The starting design is a 126-residue nanobody (VHH) modelled against a bacterial thiamine-phosphate synthase.

Target sequence: MSLHPFPYQLYLVISEADCMGRNFVKVAEQAILGGVDVIQLREKNSSTDSFLTKALQLIELTEKYSIPLIINDHVEVAEKINAAGIHVGNSDAAPTYLRQQTHLSKKIIGYSIEYLSQLDNEQTAVSDYLGISPVFSTDTKTDTVTEWGLEGIKTIRQLTDKPLVAIGHIHSGNAKEVINAGADCIAVVSAICGAPDPQKAAYQLKNEILK

Starting nanobody: EVQLLESGGGLVQAGDSLRLSCAASGRTSSIYTMGWFRQAPGKEREFVAAINWFPDYTYYADSVKGRFTISRDNAKNTVYLQMNSLKPEDTAIYYCAAKTRSERLPISSPESWSYWGQGTQVTVSS

A model of the two together, with the target as the first chain:
Amino acid sequence: MSLHPFPYQLYLVISEADCMGRNFVKVAEQAILGGVDVIQLREKNSSTDSFLTKALQLIELTEKYSIPLIINDHVEVAEKINAAGIHVGNSDAAPTYLRQQTHLSKKIIGYSIEYLSQLDNEQTAVSDYLGISPVFSTDTKTDTVTEWGLEGIKTIRQLTDKPLVAIGHIHSGNAKEVINAGADCIAVVSAICGAPDPQKAAYQLKNEILK
Amino acid sequence: EVQLLESGGGLVQAGDSLRLSCAASGRTSSIYTMGWFRQAPGKEREFVAAINWFPDYTYYADSVKGRFTISRDNAKNTVYLQMNSLKPEDTAIYYCAAKTRSERLPISSPESWSYWGQGTQVTVSS
Repeated sequence: MSLHPFPYQLYLVISEADCMGRNFVKVAEQAILGGVDVIQLREKNSSTDSFLTKALQLIELTEKYSIPLIINDHVEVAEKINAAGIHVGNSDAAPTYLRQQTHLSKKIIGYSIEYLSQLDNEQTAVSDYLGISPVFSTDTKTDTVTEWGLEGIKTIRQLTDKPLVAIGHIHSGNAKEVINAGADCIAVVSAICGAPDPQKAAYQLKNEILK
Repeated sequence: EVQLLESGGGLVQAGDSLRLSCAASGRTSSIYTMGWFRQAPGKEREFVAAINWFPDYTYYADSVKGRFTISRDNAKNTVYLQMNSLKPEDTAIYYCAAKTRSERLPISSPESWSYWGQGTQVTVSS
């Protein structure tokens, strides 16, 4: 059972690099204006200081619009900026551990699912939402990336009532199928961050989700 | 169909403290954020503070940071505004407000708020 409701439909995952040379805070604001409900900062290979600097810029924006900011992996940064939540995978701090930390115990915790047996574990039990990634891959079978697909989402939905956030090559053309398969929320990176007009891209995606 | 009832206003001296309360009733399940605006004579209504139902997160106008604290009591569907170190410029009618999930306008914009209380007067003398 979730500790908190997760009532979001469109979830932006953003890094500075994903914004194609544009100011990532302005891209995030355009996304909010287009209908994004929640934002995750996810920076690969950034120093803690660099990540903190970017998190401080985004939290100022997300507070302006009362949008939750979720920090990927970085427990120290999430605590320091008083983020709304944190998202973790199997190689990161465990959700049970996060619930024991004074500053994070009542925050949003997201947990990535890589295989079905995770649905029965104690980490899922204390998490607010589950990340399902990747839903789609454009790679051939020779690329060893595991893919859930629509059937994977359907299977997961039958096994849990937890909120499901689906991510992986989702766009306006396939988002409704993902929702129909059982996802509660769609998360994207390039469909918004890489779009010529992030606000319009967010609008179009939100409209497809709500159909 | 959400009703908001403010209480706790009054006349105080500069430097004093005052606590406002706002009780929500009706269809409260649609509310994600509750907060306070204020309106001084001759001025527009301005944002003061807000608190989310979920996640537990607070917002403050720069002019009140460090002096005002917003909190809530889940059992009573009530939010509180603790106002410390009051100044004459804090004199205003204080309005409780409730926000639905509309993320297209800043939290400080009155248009982003769906429900409003009747207001309670706070007067800070000298």

Residues are numbered sequentially along each chain, not by an antibody scheme. All structures and outcomes here are computed, and none is measured.

The nanobody sits on the target mainly through CDR2 and CDR3. In CDR2, Phe54 and Pro55 lie against target Ile108, with Phe54 also covering the target's N-terminal segment, while Tyr57 and Tyr59 meet target Glu63. In CDR3, Pro106 and Ile107 follow target Lys64 to Ser66, and Arg101 forms a salt bridge with target Asp37. Tyr32 of CDR1 touches target Pro7. Each new design is made from the best so far, the incumbent, and compared with it.

## Design 1: F54H

F54H replaces the CDR2 ring that rests on target His4, Pro5, Phe6, Pro7 and Ile108. Following this replacement, the complex shows greatly impaired predicted binding. No reliable pose emerges. Histidine is smaller and more polar than phenylalanine, and probably covers this largely nonpolar patch poorly.

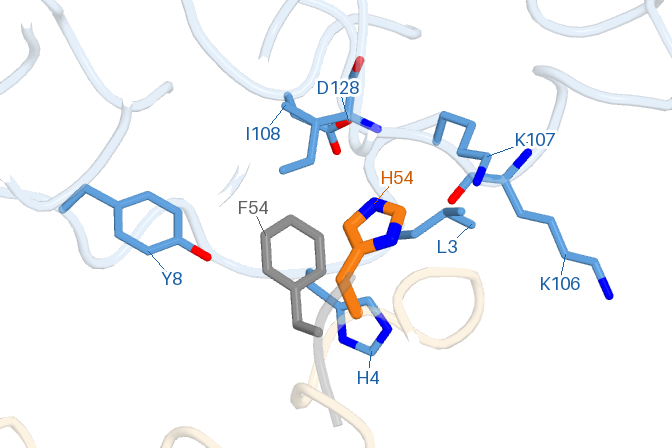
F54H near target His4, Tyr8 and Ile108, with the old side chain gray, the new one orange and target residues blue. Here and below, any dashes link polar atoms that lie close in one sampled model; a bond that most other predictions lack is treated as absent in the text.

## Design 2: Y59D

Y59D puts aspartate where a CDR2 tyrosine lies against target Glu63 and Ser66. As far as predicted binding goes, it is strongly detrimental. The nanobody cannot be placed with confidence. Losing the ring's packing is a likely cause, and a negative charge near target Glu63 may add repulsion.

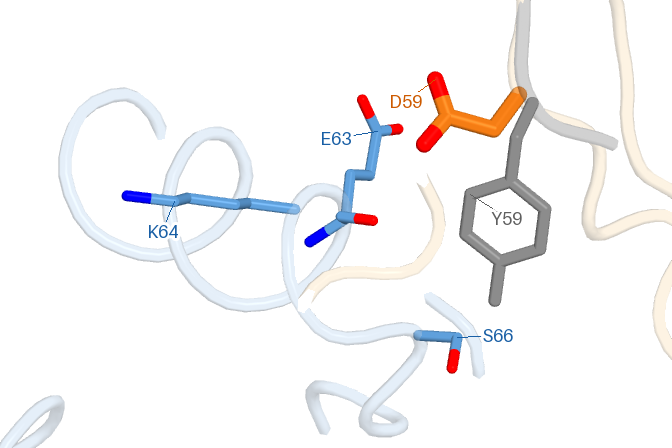
Y59D laid onto the earlier pose, beside target Glu63, Lys64 and Ser66.

## Design 3: I107L

I107L alters a CDR3 residue that touches target Ser66 and shares a backbone hydrogen bond with target Lys64. Placed in the incumbent, it shifts modelled binding sharply for the worse. The resulting pose is uncertain. Leucine is just as hydrophobic, so isoleucine's branch next to the backbone may be what holds this stretch in shape.

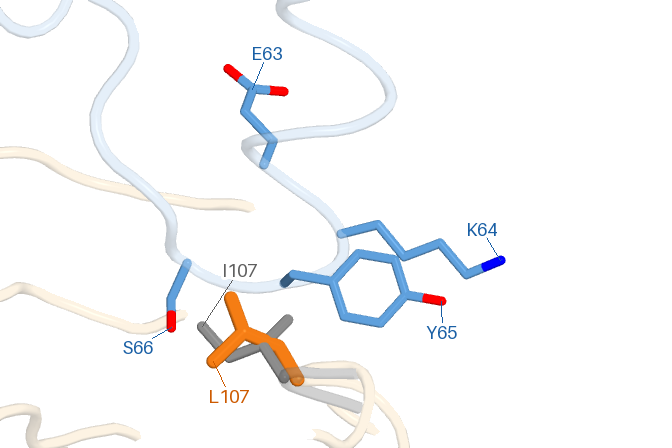
I107L alongside target Glu63 to Ser66.

## Design 4: P55F and L105I

P55F replaces the CDR2 proline resting on target Ile108, and L105I changes a CDR3 leucine that grazes target Tyr65. Following the pair, predicted binding is severely impaired. No dependable arrangement is found. A bulky ring may not fit the proline's place, but the two effects cannot be separated.

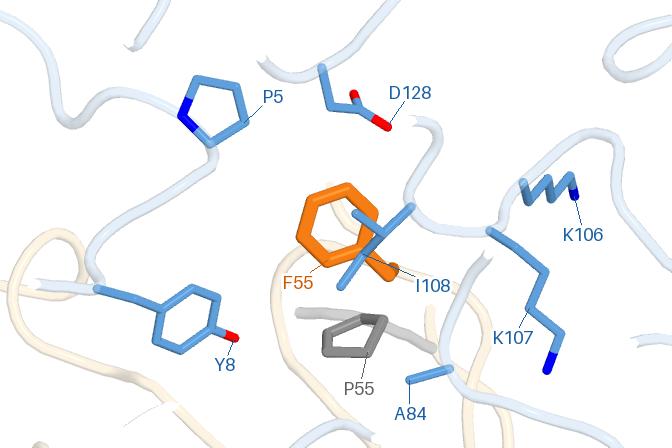
P55F among target Ala84, Lys106, Lys107 and Ile108.

## Design 5: L105M

L105M changes only the CDR3 leucine that brushes target Tyr65. For computed binding, the replacement is detrimental. Methionine makes the same faint contact, while binder Phe54 loses its packing against target Ile108. The nanobody may settle differently, though the local contacts do not explain why.

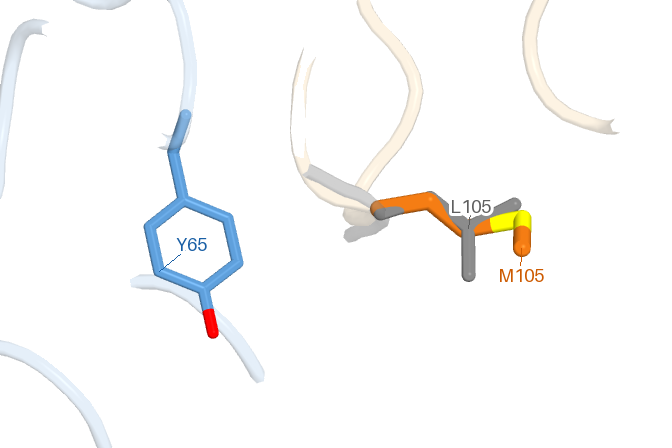
L105M next to target Tyr65.

## Design 6: I107D

I107D introduces a charge where binder Ile107 meets target Ser66 and the backbone of Lys64. In the incumbent, it causes a large unfavorable shift in predicted binding. The complex has no trustworthy pose. Aspartate, like leucine, could in principle keep the backbone bond, so both results suggest a need for isoleucine's particular shape.

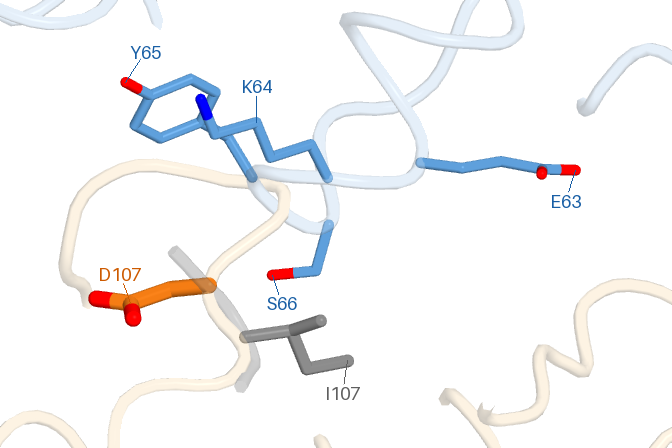
I107D laid onto the earlier pose, near target Lys64, Tyr65 and Ser66.

## Design 7: L105V

L105V shortens the binder side chain that just reaches target Tyr65. Following it, the modelled complex shows impaired binding. Valine still skims that tyrosine, and binder Arg104 gains a contact with target Leu33. These contacts do not account for the loss, although the methionine and valine results together hint that leucine helps shape CDR3.

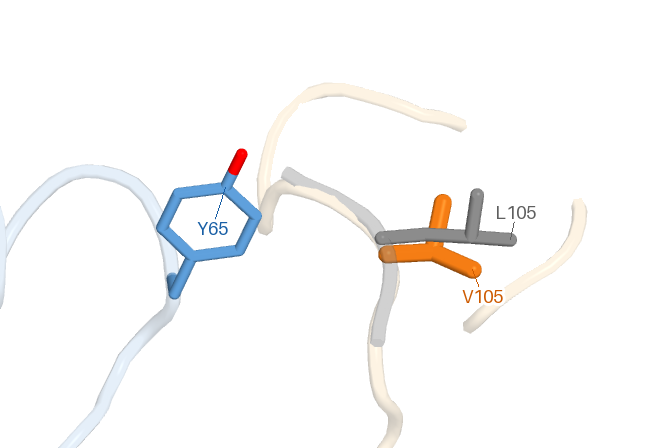
L105V beside target Tyr65.

## Design 8: F54W

F54W enlarges the CDR2 ring lying on target His4 to Pro7 and Ile108. As far as predicted binding goes, it is beneficial, and this design becomes the incumbent. Tryptophan packs against target Pro5, Phe6 and Ile108 and reaches Asp128, while the His4 and Pro7 contacts drop away. Its broader ring system probably spans the site better.

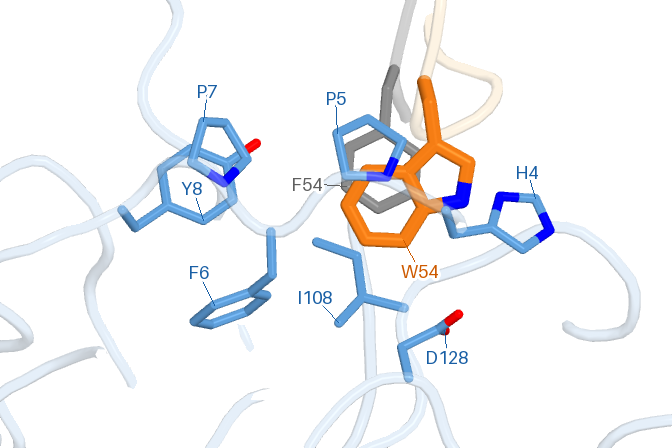
F54W with target Pro5, Phe6, Ile108 and Asp128.

## Design 9: P55K

P55K exchanges the binder proline on target Ile108 for a long, charged side chain. Added to the incumbent, it moves computed binding steeply downward. No convincing pose results. Lysine gives up proline's backbone restraint and may also be repelled by target Lys106 and Lys107.

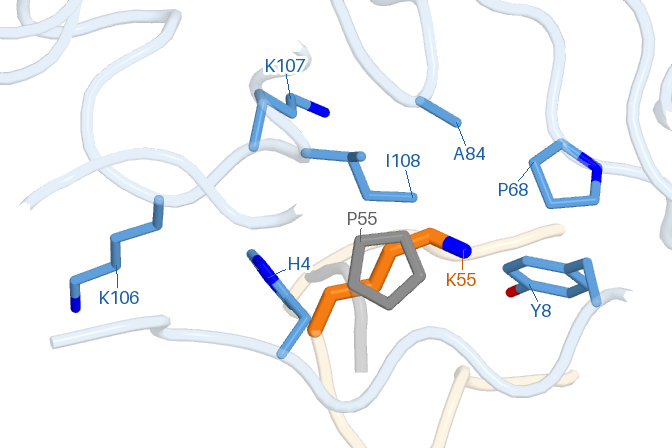
P55K near target Lys106, Lys107 and Ile108.

## Design 10: Y57R

Y57R replaces a CDR2 tyrosine that packs against target Glu63, Asn82 and Ala84 and hydrogen bonds to Glu63 and the Asn82 backbone. Following the replacement, predicted binding is impaired. Arginine keeps the backbone bond and forms a salt bridge with target Glu63, but loses the packing and approaches the positive target Lys107. Binder Arg104 gains contacts with target Ile32, Val36 and Asp37. The new interactions apparently do not make up for the missing ring and the repulsion.

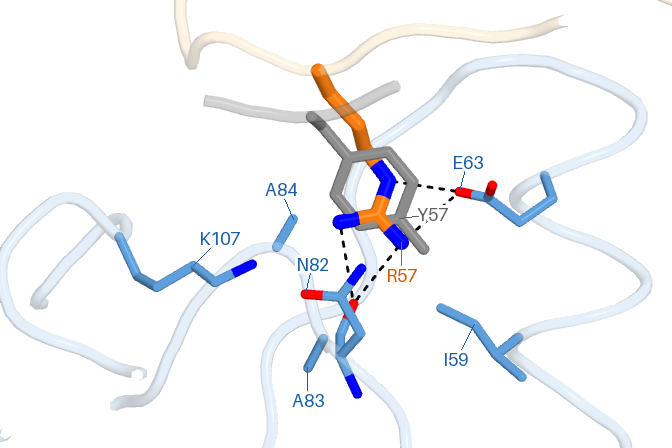
Y57R among target Glu63, Asn82, Ala84 and Lys107.

## Design 11: Y32T

Y32T removes the CDR1 ring that touches target Pro7. For modelled binding, the replacement is beneficial, and it joins F54W in the incumbent. Threonine has no lasting contact with the target, so contacts alone do not explain the gain. A smaller residue might leave binder Trp54 more room to settle.

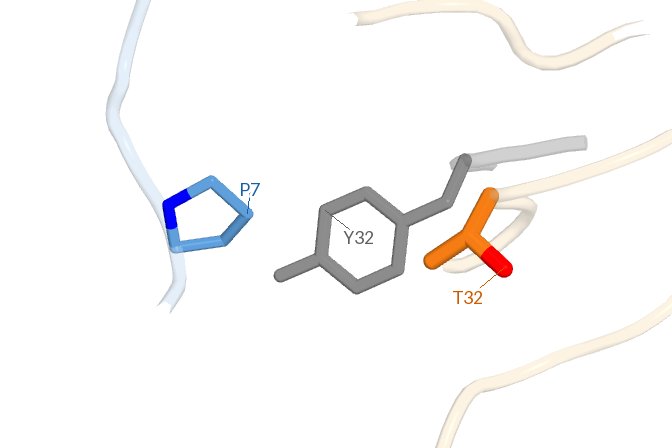
Y32T near target Pro7.

## Design 12: D56V and Y57F

In CDR2, D56V replaces an aspartate in glancing contact with target Lys106. Y57F removes the hydroxyl from the tyrosine that hydrogen bonds to target Glu63 and the Asn82 backbone. Placed together in the incumbent, they shift predicted binding very unfavorably. The nanobody's position is left uncertain. Lost hydrogen bonds or a distorted loop could be responsible, and neither replacement can be singled out.

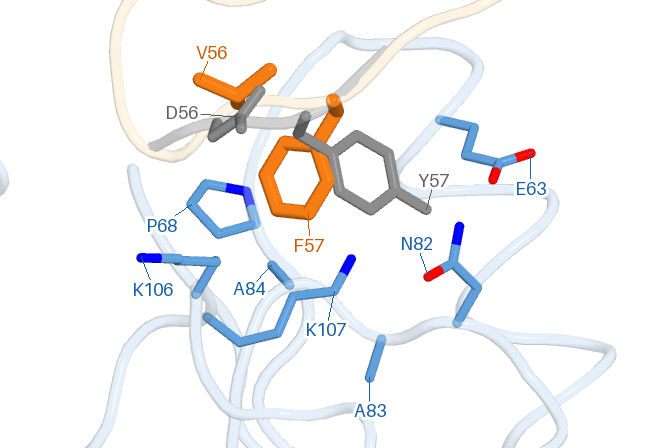
Y57F and D56V with target Glu63, Asn82 and Lys106.

## Design 13: W54L

W54L replaces the binder tryptophan, which in the current incumbent covers target His4 to Tyr8, Ile108 and Asp128 and hydrogen bonds to His4. Following it, the complex shows much poorer computed binding. No pose is well supported. Hydrophobicity alone seems insufficient here, as leucine lacks a broad, flat face.

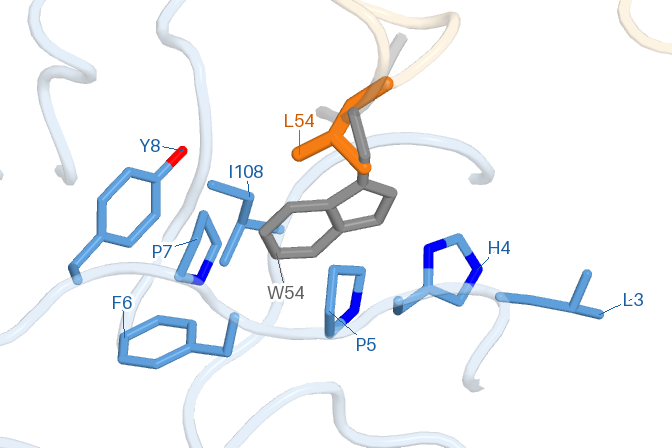
W54L laid onto the earlier pose, by target Leu3 to Tyr8 and Ile108.

## Design 14: Y59S

Y59S trades the binder ring on target Glu63 and Ser66 for a small, uncharged side chain. In terms of predicted binding, it is highly detrimental. Serine only grazes target Glu63. Binder Asn52 gains a hydrogen bond to target Ser66, but binder Tyr57 loses its bonds to target Glu63 and Asn82, and binder Trp54 leaves target Tyr8. Together with Y59D, this suggests that the ring itself matters, perhaps by bracing its CDR2 neighbours.

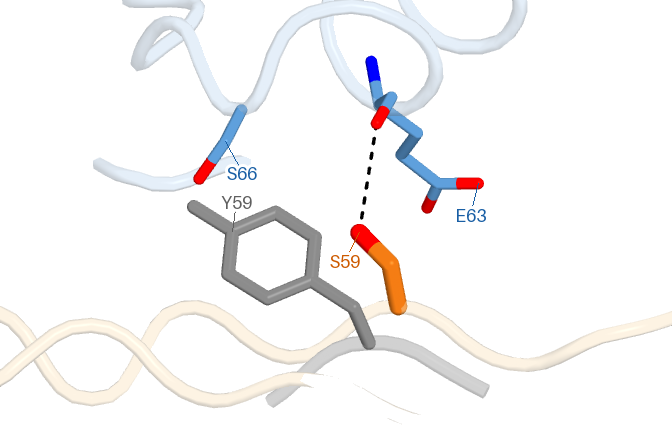
Y59S beside target Glu63 and Ser66.

## Design 15: W53M and R101Y

W53M in CDR2 and R101Y in CDR3 replace residues with no steady hold on the target in the incumbent, where the arginine's original salt bridge is absent. Together they shift predicted binding favorably, and both are carried forward.

Binder Tyr101 packs against and hydrogen bonds to target Asp37, while binder Met53 makes no stable contact. Binder Trp54 gives up target Phe6, Pro7 and Tyr8 for packing on Lys106 and a hydrogen bond to Asp128, and binder Pro55 gains target Lys107. The tyrosine contact and the reseating of CDR2 may both help, but neither replacement is tested alone.

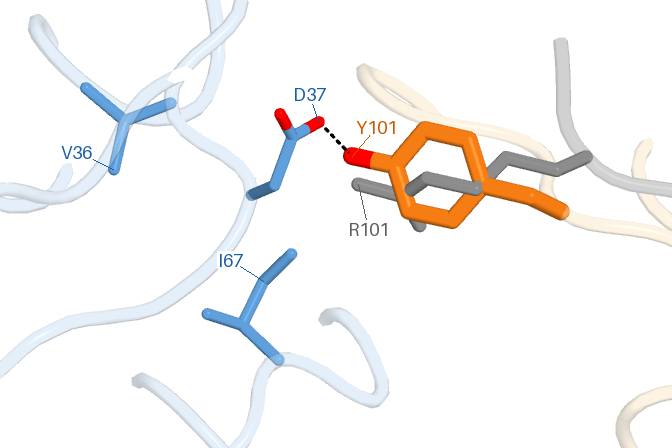
R101Y with target Val36, Asp37 and Ile67.

## Design 16: P55L

P55L replaces the binder proline now nestled against target Ala84, Lys107 and Ile108. Following it, modelled binding is heavily impaired. There is no credible pose to inspect. Since nonpolar leucine and charged lysine both fare badly, proline's compactness and backbone restraint are probably what count.

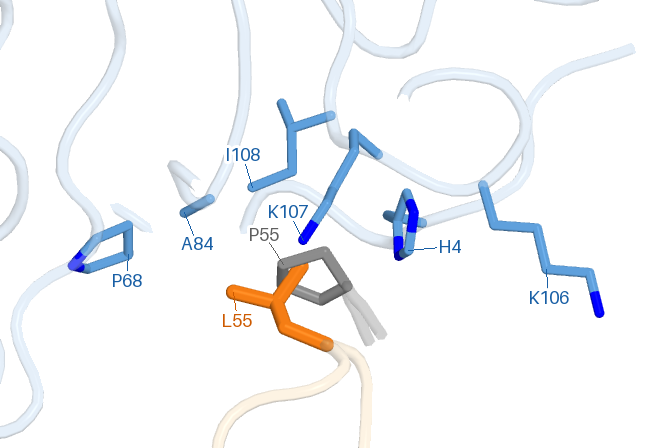
P55L among target Ala84, Lys107 and Ile108.

## Design 17: W54F

W54F restores the starting residue where the binder tryptophan touches target His4, Pro5, Lys106 and Asp128 and hydrogen bonds to Asp128. As far as predicted binding goes, the reversal is strongly detrimental. Phenylalanine contacts target His4, Pro5 and Ile108, while binder Pro55 loses target Lys107 and binder Asp56 loses target Lys106. Binder Arg104 gains contact with target Gly35 but nears the like charge of Lys206. Tryptophan's size and ring NH appear to anchor the surrounding loop.

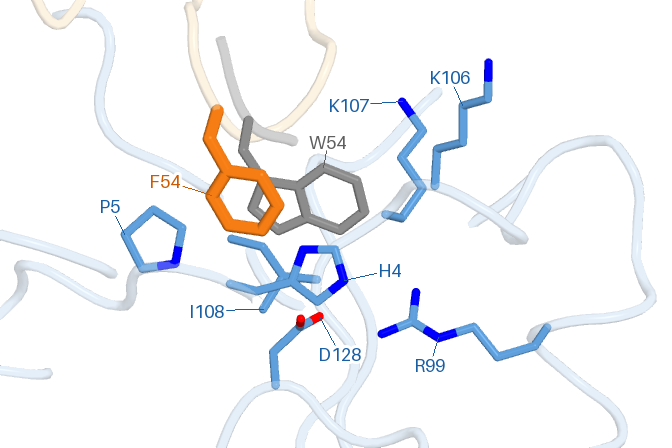
W54F with target His4, Pro5, Lys106, Ile108 and Asp128.

## The resulting interface

The best design overall is design 15, which carries Y32T, W53M, F54W and R101Y. It is predicted to bind far better than the start, with a confidently modelled interface.

Final nanobody: EVQLLESGGGLVQAGDSLRLSCAASGRTSSITTMGWFRQAPGKEREFVAAINMWPDYTYYADSVKGRFTISRDNAKNTVYLQMNSLKPEDTAIYYCAAKTYSERLPISSPESWSYWGQGTQVTVSS

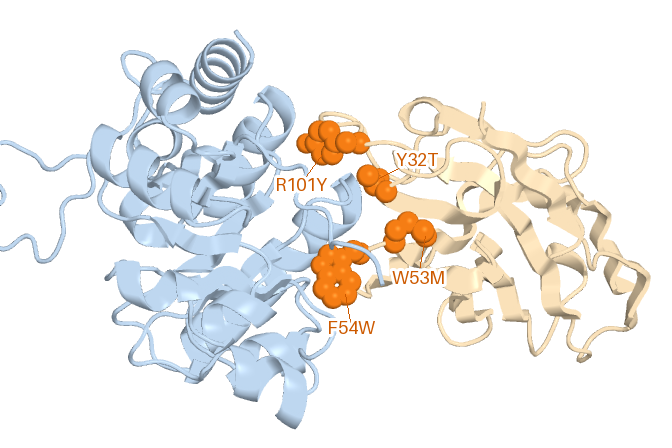
The final complex, with the target pale blue, the binder pale orange and side chains that differ from the start as orange spheres.

The predictions favor a binder anchored by CDR2. Position 54 does best as tryptophan, a large aromatic that spans target His4, Pro5 and Lys106 and donates a hydrogen bond to Asp128. Position 55 suits a compact proline against target Ile108, next to binder Asp56, whose backbone pairs with target Lys106. Tyrosines at 57 and 59 supply ring packing around target Glu63, with a hydrogen bond from 57.

In CDR3, the predictions favor keeping Leu105 and Ile107, which flank Pro106 along target Lys64 to Ser66. A tyrosine at 101 facing target Asp37 is supported only in combination with binder Met53. Binder Glu103 pairs with target Lys206, and binder Arg104 meets target Leu33, Gly34 and Tyr203, though neither position is varied. In CDR1, a small threonine is preferred to tyrosine at 32.

The changes to avoid, by these predictions, are smaller side chains at binder positions 54 and 59, loss of the proline at 55, and trading the ring at 57 for a charge. Even conservative hydrophobic replacements at 105 and 107 are expected to weaken binding.